# Nanobody design against Bacillus ribosomal protein L29

The target is the 50S ribosomal protein L29 from Bacillus.

Target sequence: MDEKTKELMKERINELKSELKQSVEEKEVVQSFINKQEGSIPTVVNDTLRRQIRKLTSNIKSIEASLKHYE

Starting nanobody (VHH), numbered sequentially along the chain: EVQLVESGGGLVQAGGSLRLSCAASGSISRLNIMGWYRQAPGKQRVVVASITTYGTTYYSNSVKGRFTISRDNAKNTVYLQMNSLKPEDTAVYYCWLLQEGGDYYWGQGTQVTVSS

Folding the sequences together gives this model.
Amino acid sequence: MDEKTKELMKERINELKSELKQSVEEKEVVQSFINKQEGSIPTVVNDTLRRQIRKLTSNIKSIEASLKHYE
Amino acid sequence: EVQLVESGGGLVQAGGSLRLSCAASGSISRLNIMGWYRQAPGKQRVVVASITTYGTTYYSNSVKGRFTISRDNAKNTVYLQMNSLKPEDTAVYYCWLLQEGGDYYWGQGTQVTVSS
């Protein structure tokens, strides 16, 4: 594997790690919104938050799978 | 202490497009979630779409593939591009924002009317 290819792979790995950190951070924040609700938000907004949790979870799993291909 | 201002609604024929905007002003946390729901007269509120600060999106099945949500974090503004509009998309569209600390805000709504 030439040096240019190794550098491109390192950049891709770092991008994936950054995306993972961002997705984990956002999942924690959205979960905290759900946990802190006292019935003050519309049901449709609460439903949206739960679906965002599912989307963030799916994104995290996809990123983790991608990182495994480089390890 | 956050205000949301929606714009871009109107009357459009079926198959047409509209772009909604929602500008948030005030003390807004770095991490937040913005979104849209809609409500037609005499109907229940319906999920449309949402977007997180880093761009993770969710769409309800009824709009997926036709609507695109995006945001400009420098302007604290969320956009809803609505393509291939149908009469059943006729509703008042409400922007909302939920931020750290659990604070929830919503706009006054903007009317979208799709005629056949």
């Amino acid at each position: 594997m030439d040096e240019k290819t190794k550098e491109l792979m390192k950049e891709r790995i770092n991008e994936l790690k950054s995306e993972l950190k961002q997705s984990v951070e956002e999942k924690e924040v959205v979960q905290s919104f759900i946990n802190k609700q006292e019935g003050s938000i519309p049901t449709v907004v609460n439903d949206t938050l739960r679906r965002q949790i599912r989307k963030l979870t799916s994104n995290i799993k996809s990123i983790e799978a991608s990182l495994k291909h480089y390890e | 202490e956050v205000q949301l201002v929606e714009s871009g609604g109107g009357l459009v024929q079926a198959g047409g497009s509209l772009r909604l905007s929602c500008a948030a002003s005030g003390s807004i946390s770095r991490l937040n979630i913005m979104g849209w729901y809609r409500q037609a007269p005499g109907k229940q509120r319906v999920v449309v779409a949402s977007i997180t600060t880093y761009g993770t999106t969710y769409y309800s099945n009824s709009v997926k593939g036709r609507f695109t949500i995006s945001r400009d974090n420098a302007k604290n503004t969320v956009y809803l591009q609505m393509n291939s509009l149908k009469p059943e998309d006729t509703a008042v569209y409400y922007c909302w924002l939920l931020q750290e600390g659990g604070d929830y805000y919503w706009g006054q709504g903007t009317q979208v009317t799709v005629s056949s």

All structures and binding effects described here are computed, not measured.

## 1. Thr52→His

Thr52→His in CDR2 greatly reduces predicted binding relative to the starting design. The threonine rests against target Glu26 and hydrogen-bonds to it. Histidine still touches Glu26 but bonds to target Gln52 instead, and the nanobody shifts. Binder Arg30 loses its salt bridge to target Glu25, and binder Ile33 leaves target Phe33 and Leu49. The ring is probably too bulky for this site.

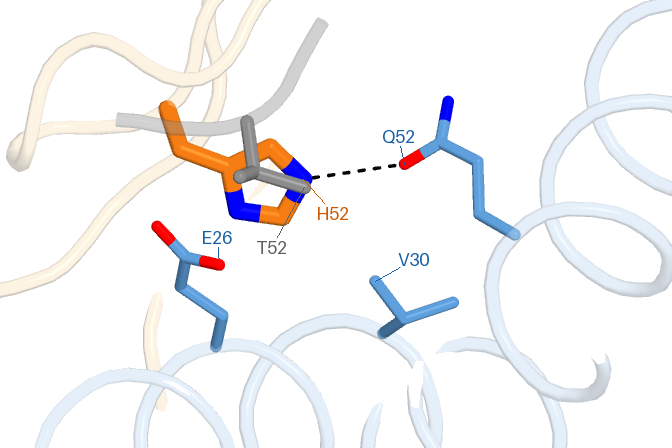
Thr52→His, with the old side chain in gray, the new one in orange, and target Glu26, Val30 and Gln52 in blue. Each close-up shows one of several predicted models, with close polar atoms joined by dashes; the text goes by what most predictions agree on, which may be fewer bonds.

## 2. Leu31→Ile and Leu98→Val

Predicted affinity increases with Leu31→Ile in CDR1 and Leu98→Val in CDR3. Ile31 keeps the contact with target Val29 and exchanges target Glu25 for Glu26. Val98, like the leucine, lies against the hydrophobic target residues Phe33 and Leu49. Nearby, binder Ile33 moves from target Phe33 and Gln52 to Val30, while the framework gains contact with target Pro42 and Val45.

The β-branched side chains may let the surfaces settle together differently, though this variant cannot separate their effects. Both mutations are carried forward into the current lead.

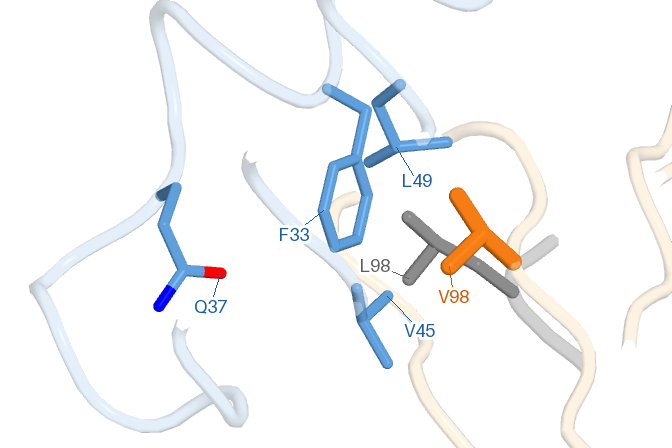
Leu98→Val with target Phe33, Gln37, Val45 and Leu49.

## 3. Ile51→Ser and Thr57→Gln

The CDR2 pair Ile51→Ser and Thr57→Gln leaves predicted binding essentially unchanged. Either residue at 51 only grazes target Gln52. Position 57 hydrogen-bonds to target Lys55 through the backbone, which plausibly explains why glutamine serves as well as threonine. Neither mutation is kept.

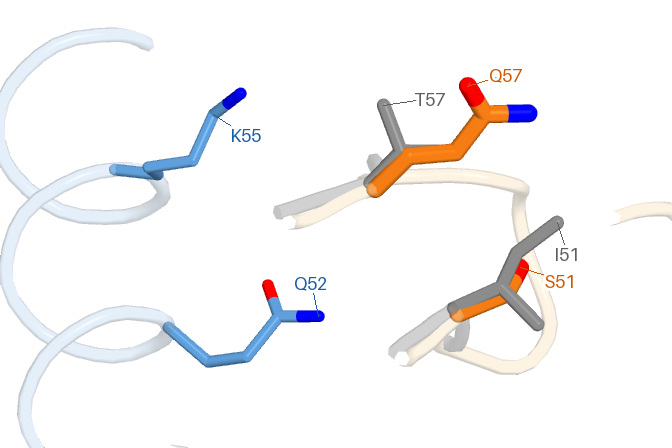
Ile51→Ser and Thr57→Gln with target Gln52 and Lys55.

## 4. Val98→Leu

The reversion Val98→Leu is predicted to impair binding. Leucine still meets target Phe33 and Leu49, but the surrounding contacts rearrange. Although some are gained, binder Ile33 leaves target Leu49, binder Arg45 leaves target Pro42, and binder Thr57 loses its backbone bond to target Lys55. This isolates a benefit of Val98, at least alongside Ile31, perhaps because the shorter side chain fits more easily. Valine stays.

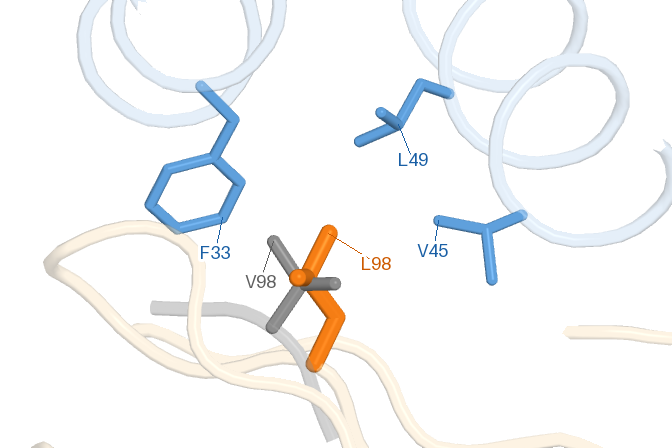
Val98→Leu beside target Phe33, Val45 and Leu49.

## 5. Ser50→Ala and Tyr58→Leu

Together, Ser50→Ala and Tyr58→Leu in CDR2 are strongly disfavored by the calculation. In the current lead, Ser50 hydrogen-bonds to target Gln52, while Tyr58 bonds to target Arg51 and lies against both residues. Neither new side chain can form a hydrogen bond. However, the variant cannot be placed reliably on the target, so its contacts are unknown and the loss cannot be assigned to either mutation.

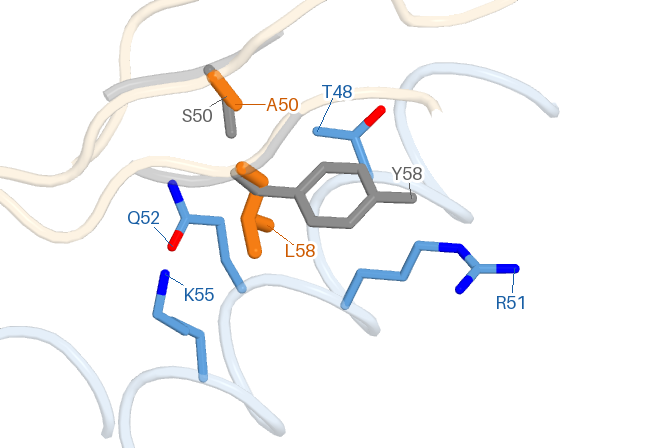
Ser50→Ala and Tyr58→Leu laid onto the current lead's pose, with target Thr48, Arg51, Gln52 and Lys55.

## 6. Gly102→Tyr

Predicted affinity stays about level with Gly102→Tyr in CDR3. Glycine hardly reaches target Phe33 and Lys36, whereas tyrosine lies against both and hydrogen-bonds to the lysine. The added contacts bring no clear benefit, possibly because replacing a flexible glycine has its own cost. Gly102 is retained.

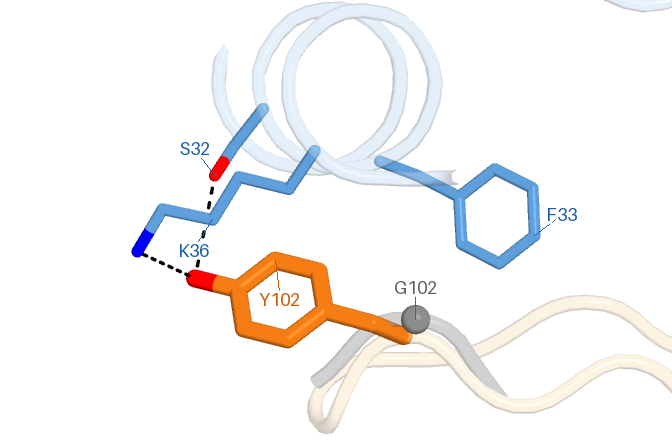
Gly102→Tyr near target Ser32, Phe33 and Lys36.

## 7. Ser50→Asn

With Ser50→Asn in CDR2, predicted affinity decreases sharply. Asparagine preserves the hydrogen bond to target Gln52 and also presses against that residue. Elsewhere, binder Ile33 loses target Leu49, and framework Arg45 loses target Pro42 and Val44. A hydrogen bond here is evidently not enough, and the larger amide may push neighboring parts of the interface apart.

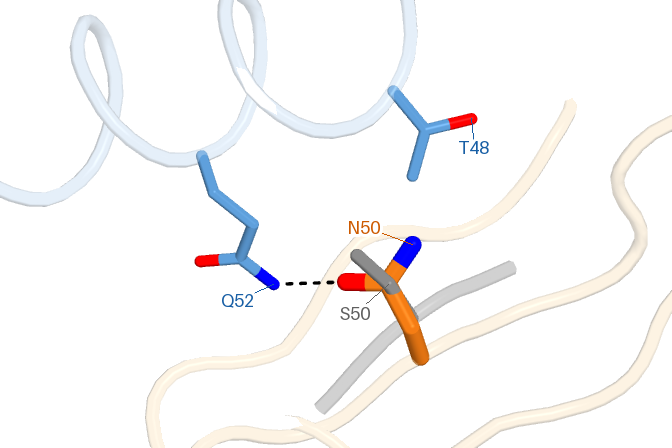
Ser50→Asn with target Thr48 and Gln52.

## 8. Tyr54→Ser and Tyr104→Ile

Combining Tyr54→Ser in CDR2 with Tyr104→Ile in CDR3 reduces predicted binding. Ser54 keeps the contact with target Gln22 and the backbone bond to target Glu26, but trades packing against Glu26 for a further hydrogen bond. Tyr104 spans target Phe33, Ile41, Pro42 and Val45, of which isoleucine reaches only Val45. Lost aromatic surface is a likely cause, at either site or both.

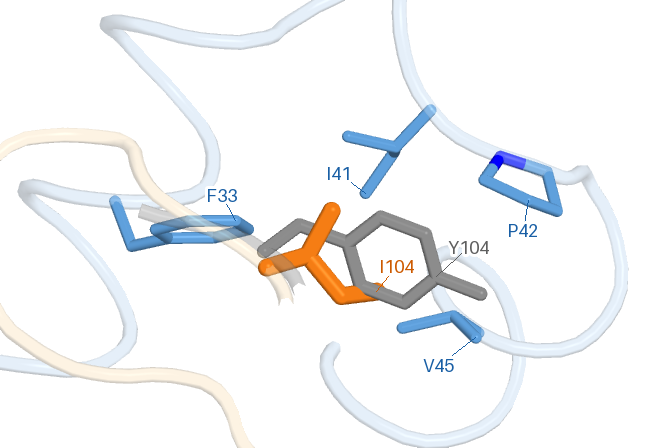
Tyr104→Ile with target Phe33, Ile41, Pro42 and Val45.

## 9. Thr56→Ile

Thr56→Ile in CDR2 makes little difference to predicted binding. Both residues form a backbone hydrogen bond to target Gln52 and sit against target Lys55 and Leu56. The threonine hydroxyl appears dispensable, but extra hydrophobic bulk offers no advantage, and the current lead keeps Thr56.

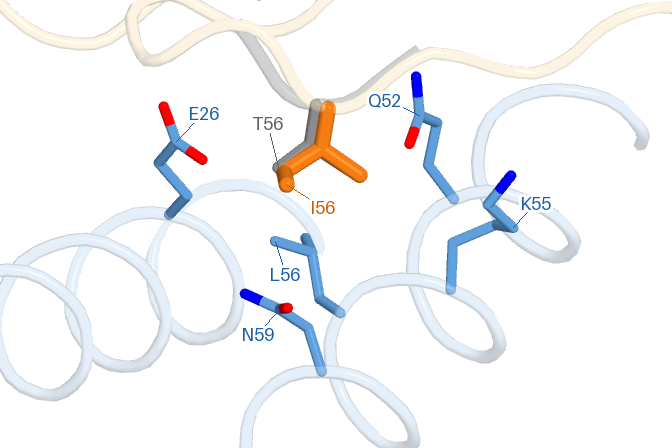
Thr56→Ile among target Glu26, Gln52, Lys55, Leu56 and Asn59.

## 10. Thr52→Leu and Tyr104→Met

Thr52→Leu in CDR2 with Tyr104→Met in CDR3 is predicted to impair binding severely. Leu52 touches target Glu26, Val30 and Gln52 but cannot supply threonine's hydrogen bond to Glu26. Met104 retains target Phe33, Ile41 and Val45 and loses Pro42. In CDR1, Ile31 comes away from target Glu26 and Val29. The mutations are not separated here, although the result fits the suggestion from variant 1 that position 52 needs a small hydrogen-bond donor.

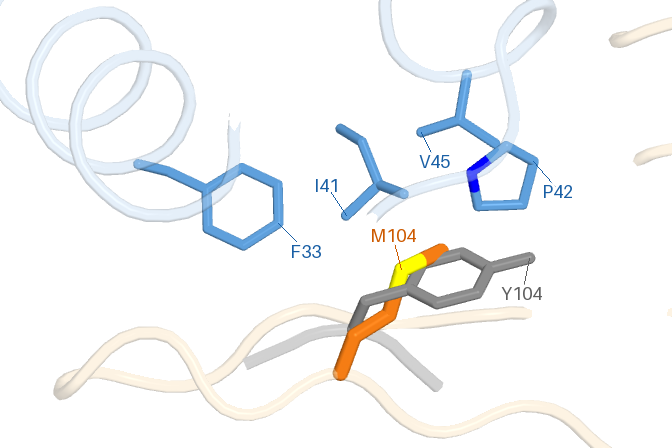
Tyr104→Met with target Phe33, Ile41, Pro42 and Val45.

## 11. Tyr58→Ile

Tyr58→Ile in CDR2 improves predicted binding. Isoleucine gives up the hydrogen bond to target Arg51, stays against target Arg51 and Gln52, and adds contact with target Lys55. These long polar side chains have hydrocarbon stems, which may suit a compact aliphatic partner better than a tyrosine ring. The result also suggests that losing the Arg51 bond does not by itself explain variant 5. Ile58 joins Ile31 and Val98 in the current lead.

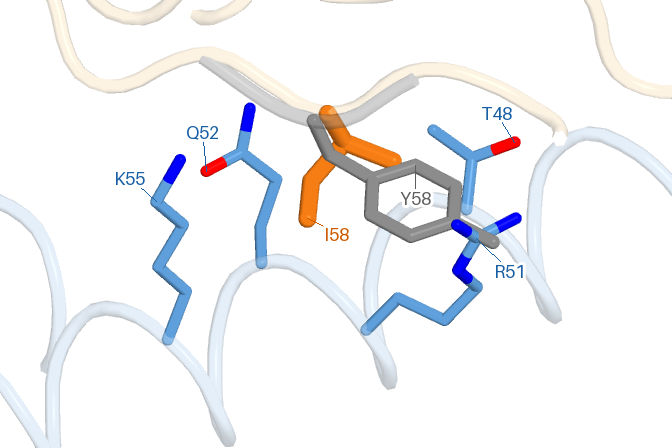
Tyr58→Ile beside target Thr48, Arg51, Gln52 and Lys55.

## 12. Gln99→Leu

The calculation disfavors Gln99→Leu in CDR3. Glutamine only brushes target Val29 and Phe33, and leucine has no lasting target contact, so local contacts do not explain the result. The effect may be indirect: in CDR1, Arg30 loses its salt bridge to target Glu25, and Ile31 leaves target Glu26 and Val29.

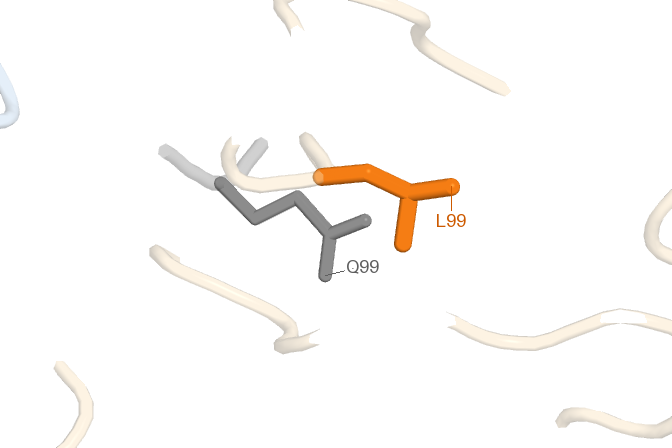
Gln99→Leu, with no target residue close enough to draw.

## 13. Thr57→Met and Asp103→Leu

Predicted binding is about the same after Thr57→Met in CDR2 and Asp103→Leu in CDR3. Met57 maintains the backbone bond to target Lys55, as glutamine does in variant 3. Position 103 stays at the fringe of target Phe33 whether charged or hydrophobic. Neither mutation is carried forward.

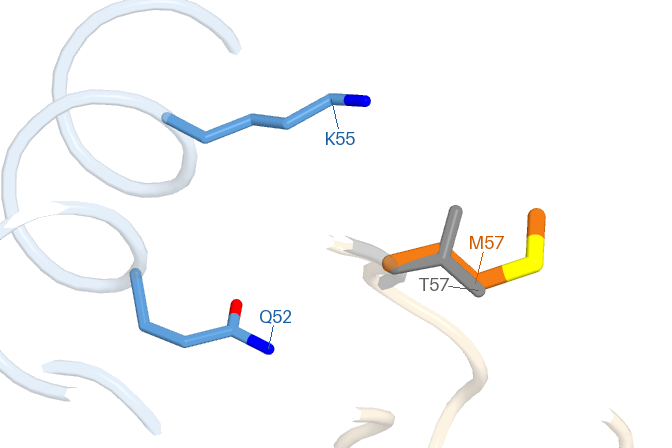
Thr57→Met with target Gln52 and Lys55.

## 14. Ile31→Ser and Val98→Ile

Ile31→Ser in CDR1 and Val98→Ile in CDR3 produce a large decrease in predicted affinity. Serine still touches target Val29 but no longer reaches target Glu26. Ile98 adds target Val45 to its contacts with Phe33 and Leu49, while neighboring binder Trp96 loses Leu49. Too little hydrophobic surface at 31, crowding at 98, or both could be responsible. Crowding would agree with the result for Leu98.

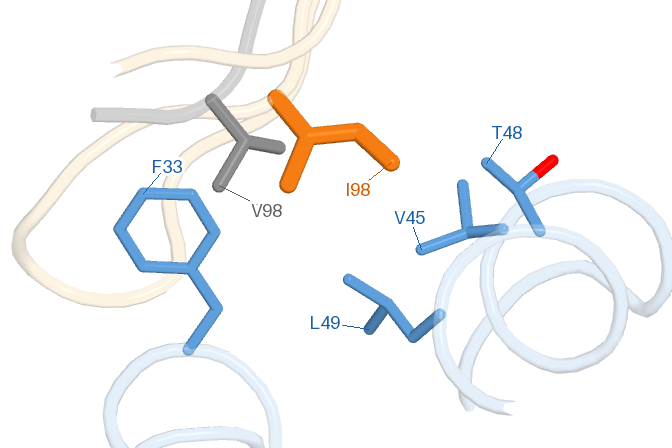
Val98→Ile among target Phe33, Val45, Thr48 and Leu49.

## 15. Tyr54→Arg and Thr56→Leu

Predicted binding is reduced by Tyr54→Arg and Thr56→Leu, both in CDR2. Arg54 keeps target Gln22 and the backbone bond to target Glu26, and adds hydrogen bonds to target Ser23 and Asn59, but loses the ring's packing against Glu26. Leu56 reproduces threonine's contacts. Since isoleucine is tolerated at 56, position 54 is the likelier cause, though it is not tested alone.

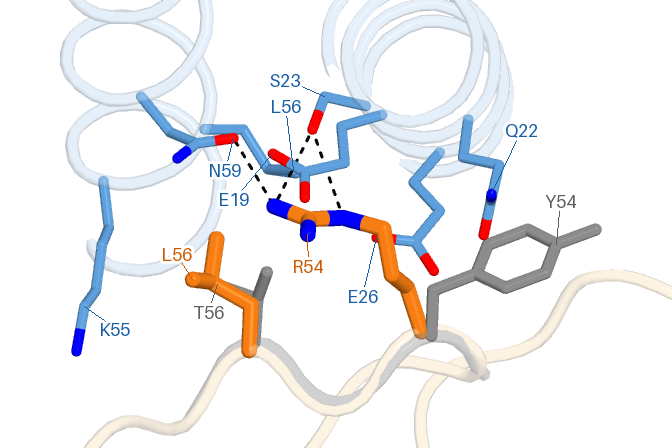
Tyr54→Arg and Thr56→Leu with target residues including Gln22, Ser23, Glu26, Lys55, Leu56 and Asn59.

## 16. Tyr104→Lys

Predicted affinity decreases with Tyr104→Lys in CDR3. In the current lead, the tyrosine covers target Phe33, Ile41 and Pro42. Lysine touches only target Ser40 and Ile41, and binder Val98 also loses target Leu49. A flexible, charged side chain seems a poor substitute for a broad ring on this nonpolar patch.

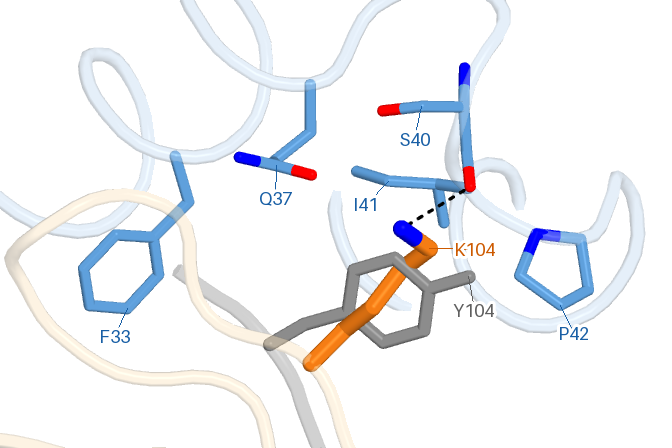
Tyr104→Lys near target Phe33, Gln37, Ser40, Ile41 and Pro42.

## 17. Tyr104→His

At the same position, Tyr104→His is heavily disfavored by the calculation. Histidine keeps target Ile41 but loses Phe33 and Pro42, and framework Arg45 and Val47 both come away from target Val44. Aromatic character alone appears insufficient, perhaps because imidazole is smaller and more polar than the tyrosine ring.

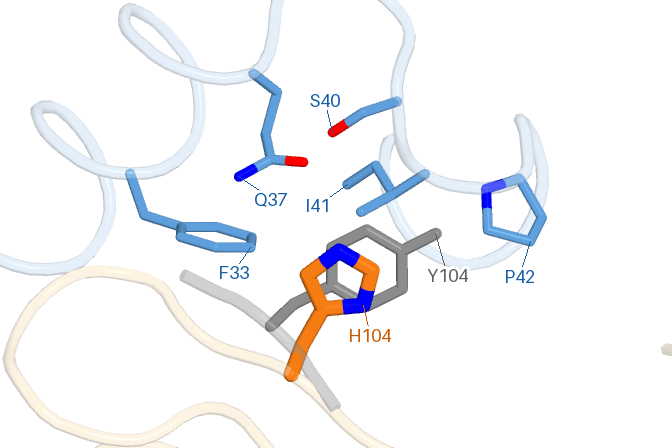
Tyr104→His near target Phe33, Gln37, Ser40, Ile41 and Pro42.

## 18. Arg30→His

Arg30→His in CDR1 leaves predicted binding effectively unchanged. The salt bridge to target Glu25 disappears, and histidine finds no stable partner. The bridge therefore seems to contribute little, as is common for ion pairs that compete with water, and its loss is unlikely to explain variants 1 and 12 on its own. Arg30 is kept.

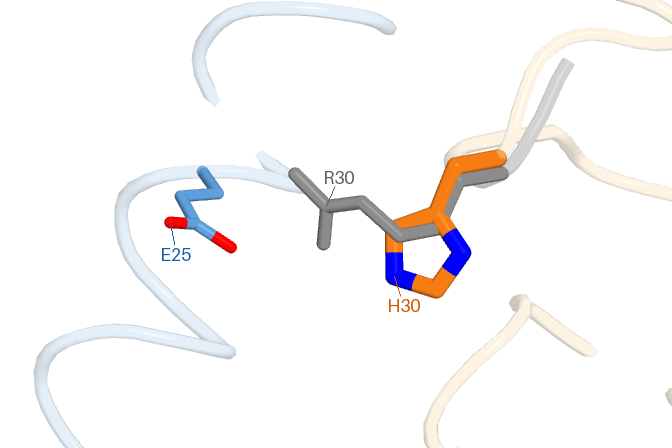
Arg30→His with target Glu25.

## 19. Gln99→Tyr

Gln99→Tyr in CDR3 has no clear effect on predicted affinity. Glutamine skims target Val29 and Phe33, and tyrosine skims only Phe33. Binder Glu100 gains packing and a hydrogen bond with target Ser32, while binder Tyr104 loses target Phe33. These changes may offset each other, and the mutation is not adopted.

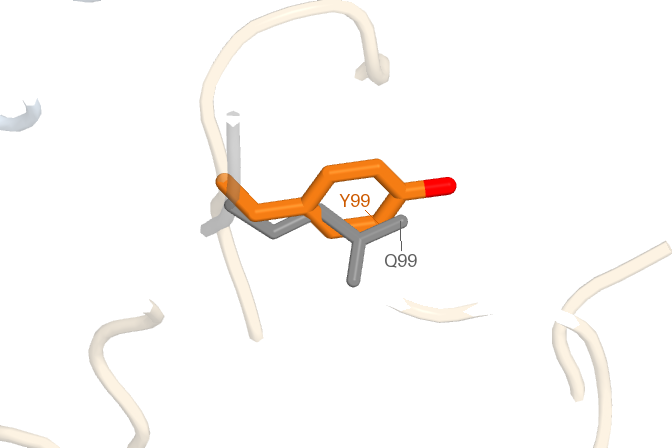
Gln99→Tyr, with no target residue near enough to be shown.

## Final design and what the target favors

The best design overall is variant 11, which carries Leu31→Ile, Tyr58→Ile and Leu98→Val. Its predicted binding is greatly improved over the start, and its interface is modelled with confidence.

Final sequence: EVQLVESGGGLVQAGGSLRLSCAASGSISRINIMGWYRQAPGKQRVVVASITTYGTTIYSNSVKGRFTISRDNAKNTVYLQMNSLKPEDTAVYYCWLVQEGGDYYWGQGTQVTVSS

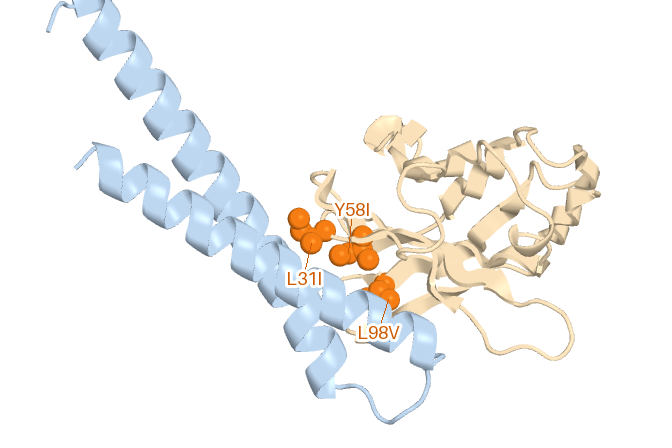
The final complex, with the target in pale blue, the binder in pale orange and the side chains that differ from the start as orange spheres.

The predictions favor closely fitted nonpolar cover for the target surface around Phe33, Ile41, Pro42, Val44, Val45 and Leu49. Binder Val98 is preferred to leucine, and Tyr104 to lysine or histidine. Every replacement at 104 loses target Pro42 and belongs to a disfavored variant, although isoleucine and methionine appear only in pairs. Binder Ile33, Tyr37, Arg45, Val47 and Trp96 complete this surface but are not varied.

Along the target's polar helical surfaces, the calculation favors small hydroxyl side chains, with binder Ser50 bonding to target Gln52 and binder Thr52 to target Glu26. It also favors aliphatic Ile58 against target Arg51, Gln52 and Lys55. Binder Ile31 and Tyr54, both beside target Glu26, look worth keeping, though that evidence comes from paired mutations. Binder positions 56 and 57 make backbone hydrogen bonds that survive every substitution tried at those sites.

The predictions argue against added bulk at binder positions 50, 52 and 98, reduced coverage at 104, and leucine at 99. Binder positions 30, 51, 102 and 103 tolerate the tested changes without benefit. Overall, the calculation appears to favor side chains that preserve the fit of their neighbors over those that simply add contacts.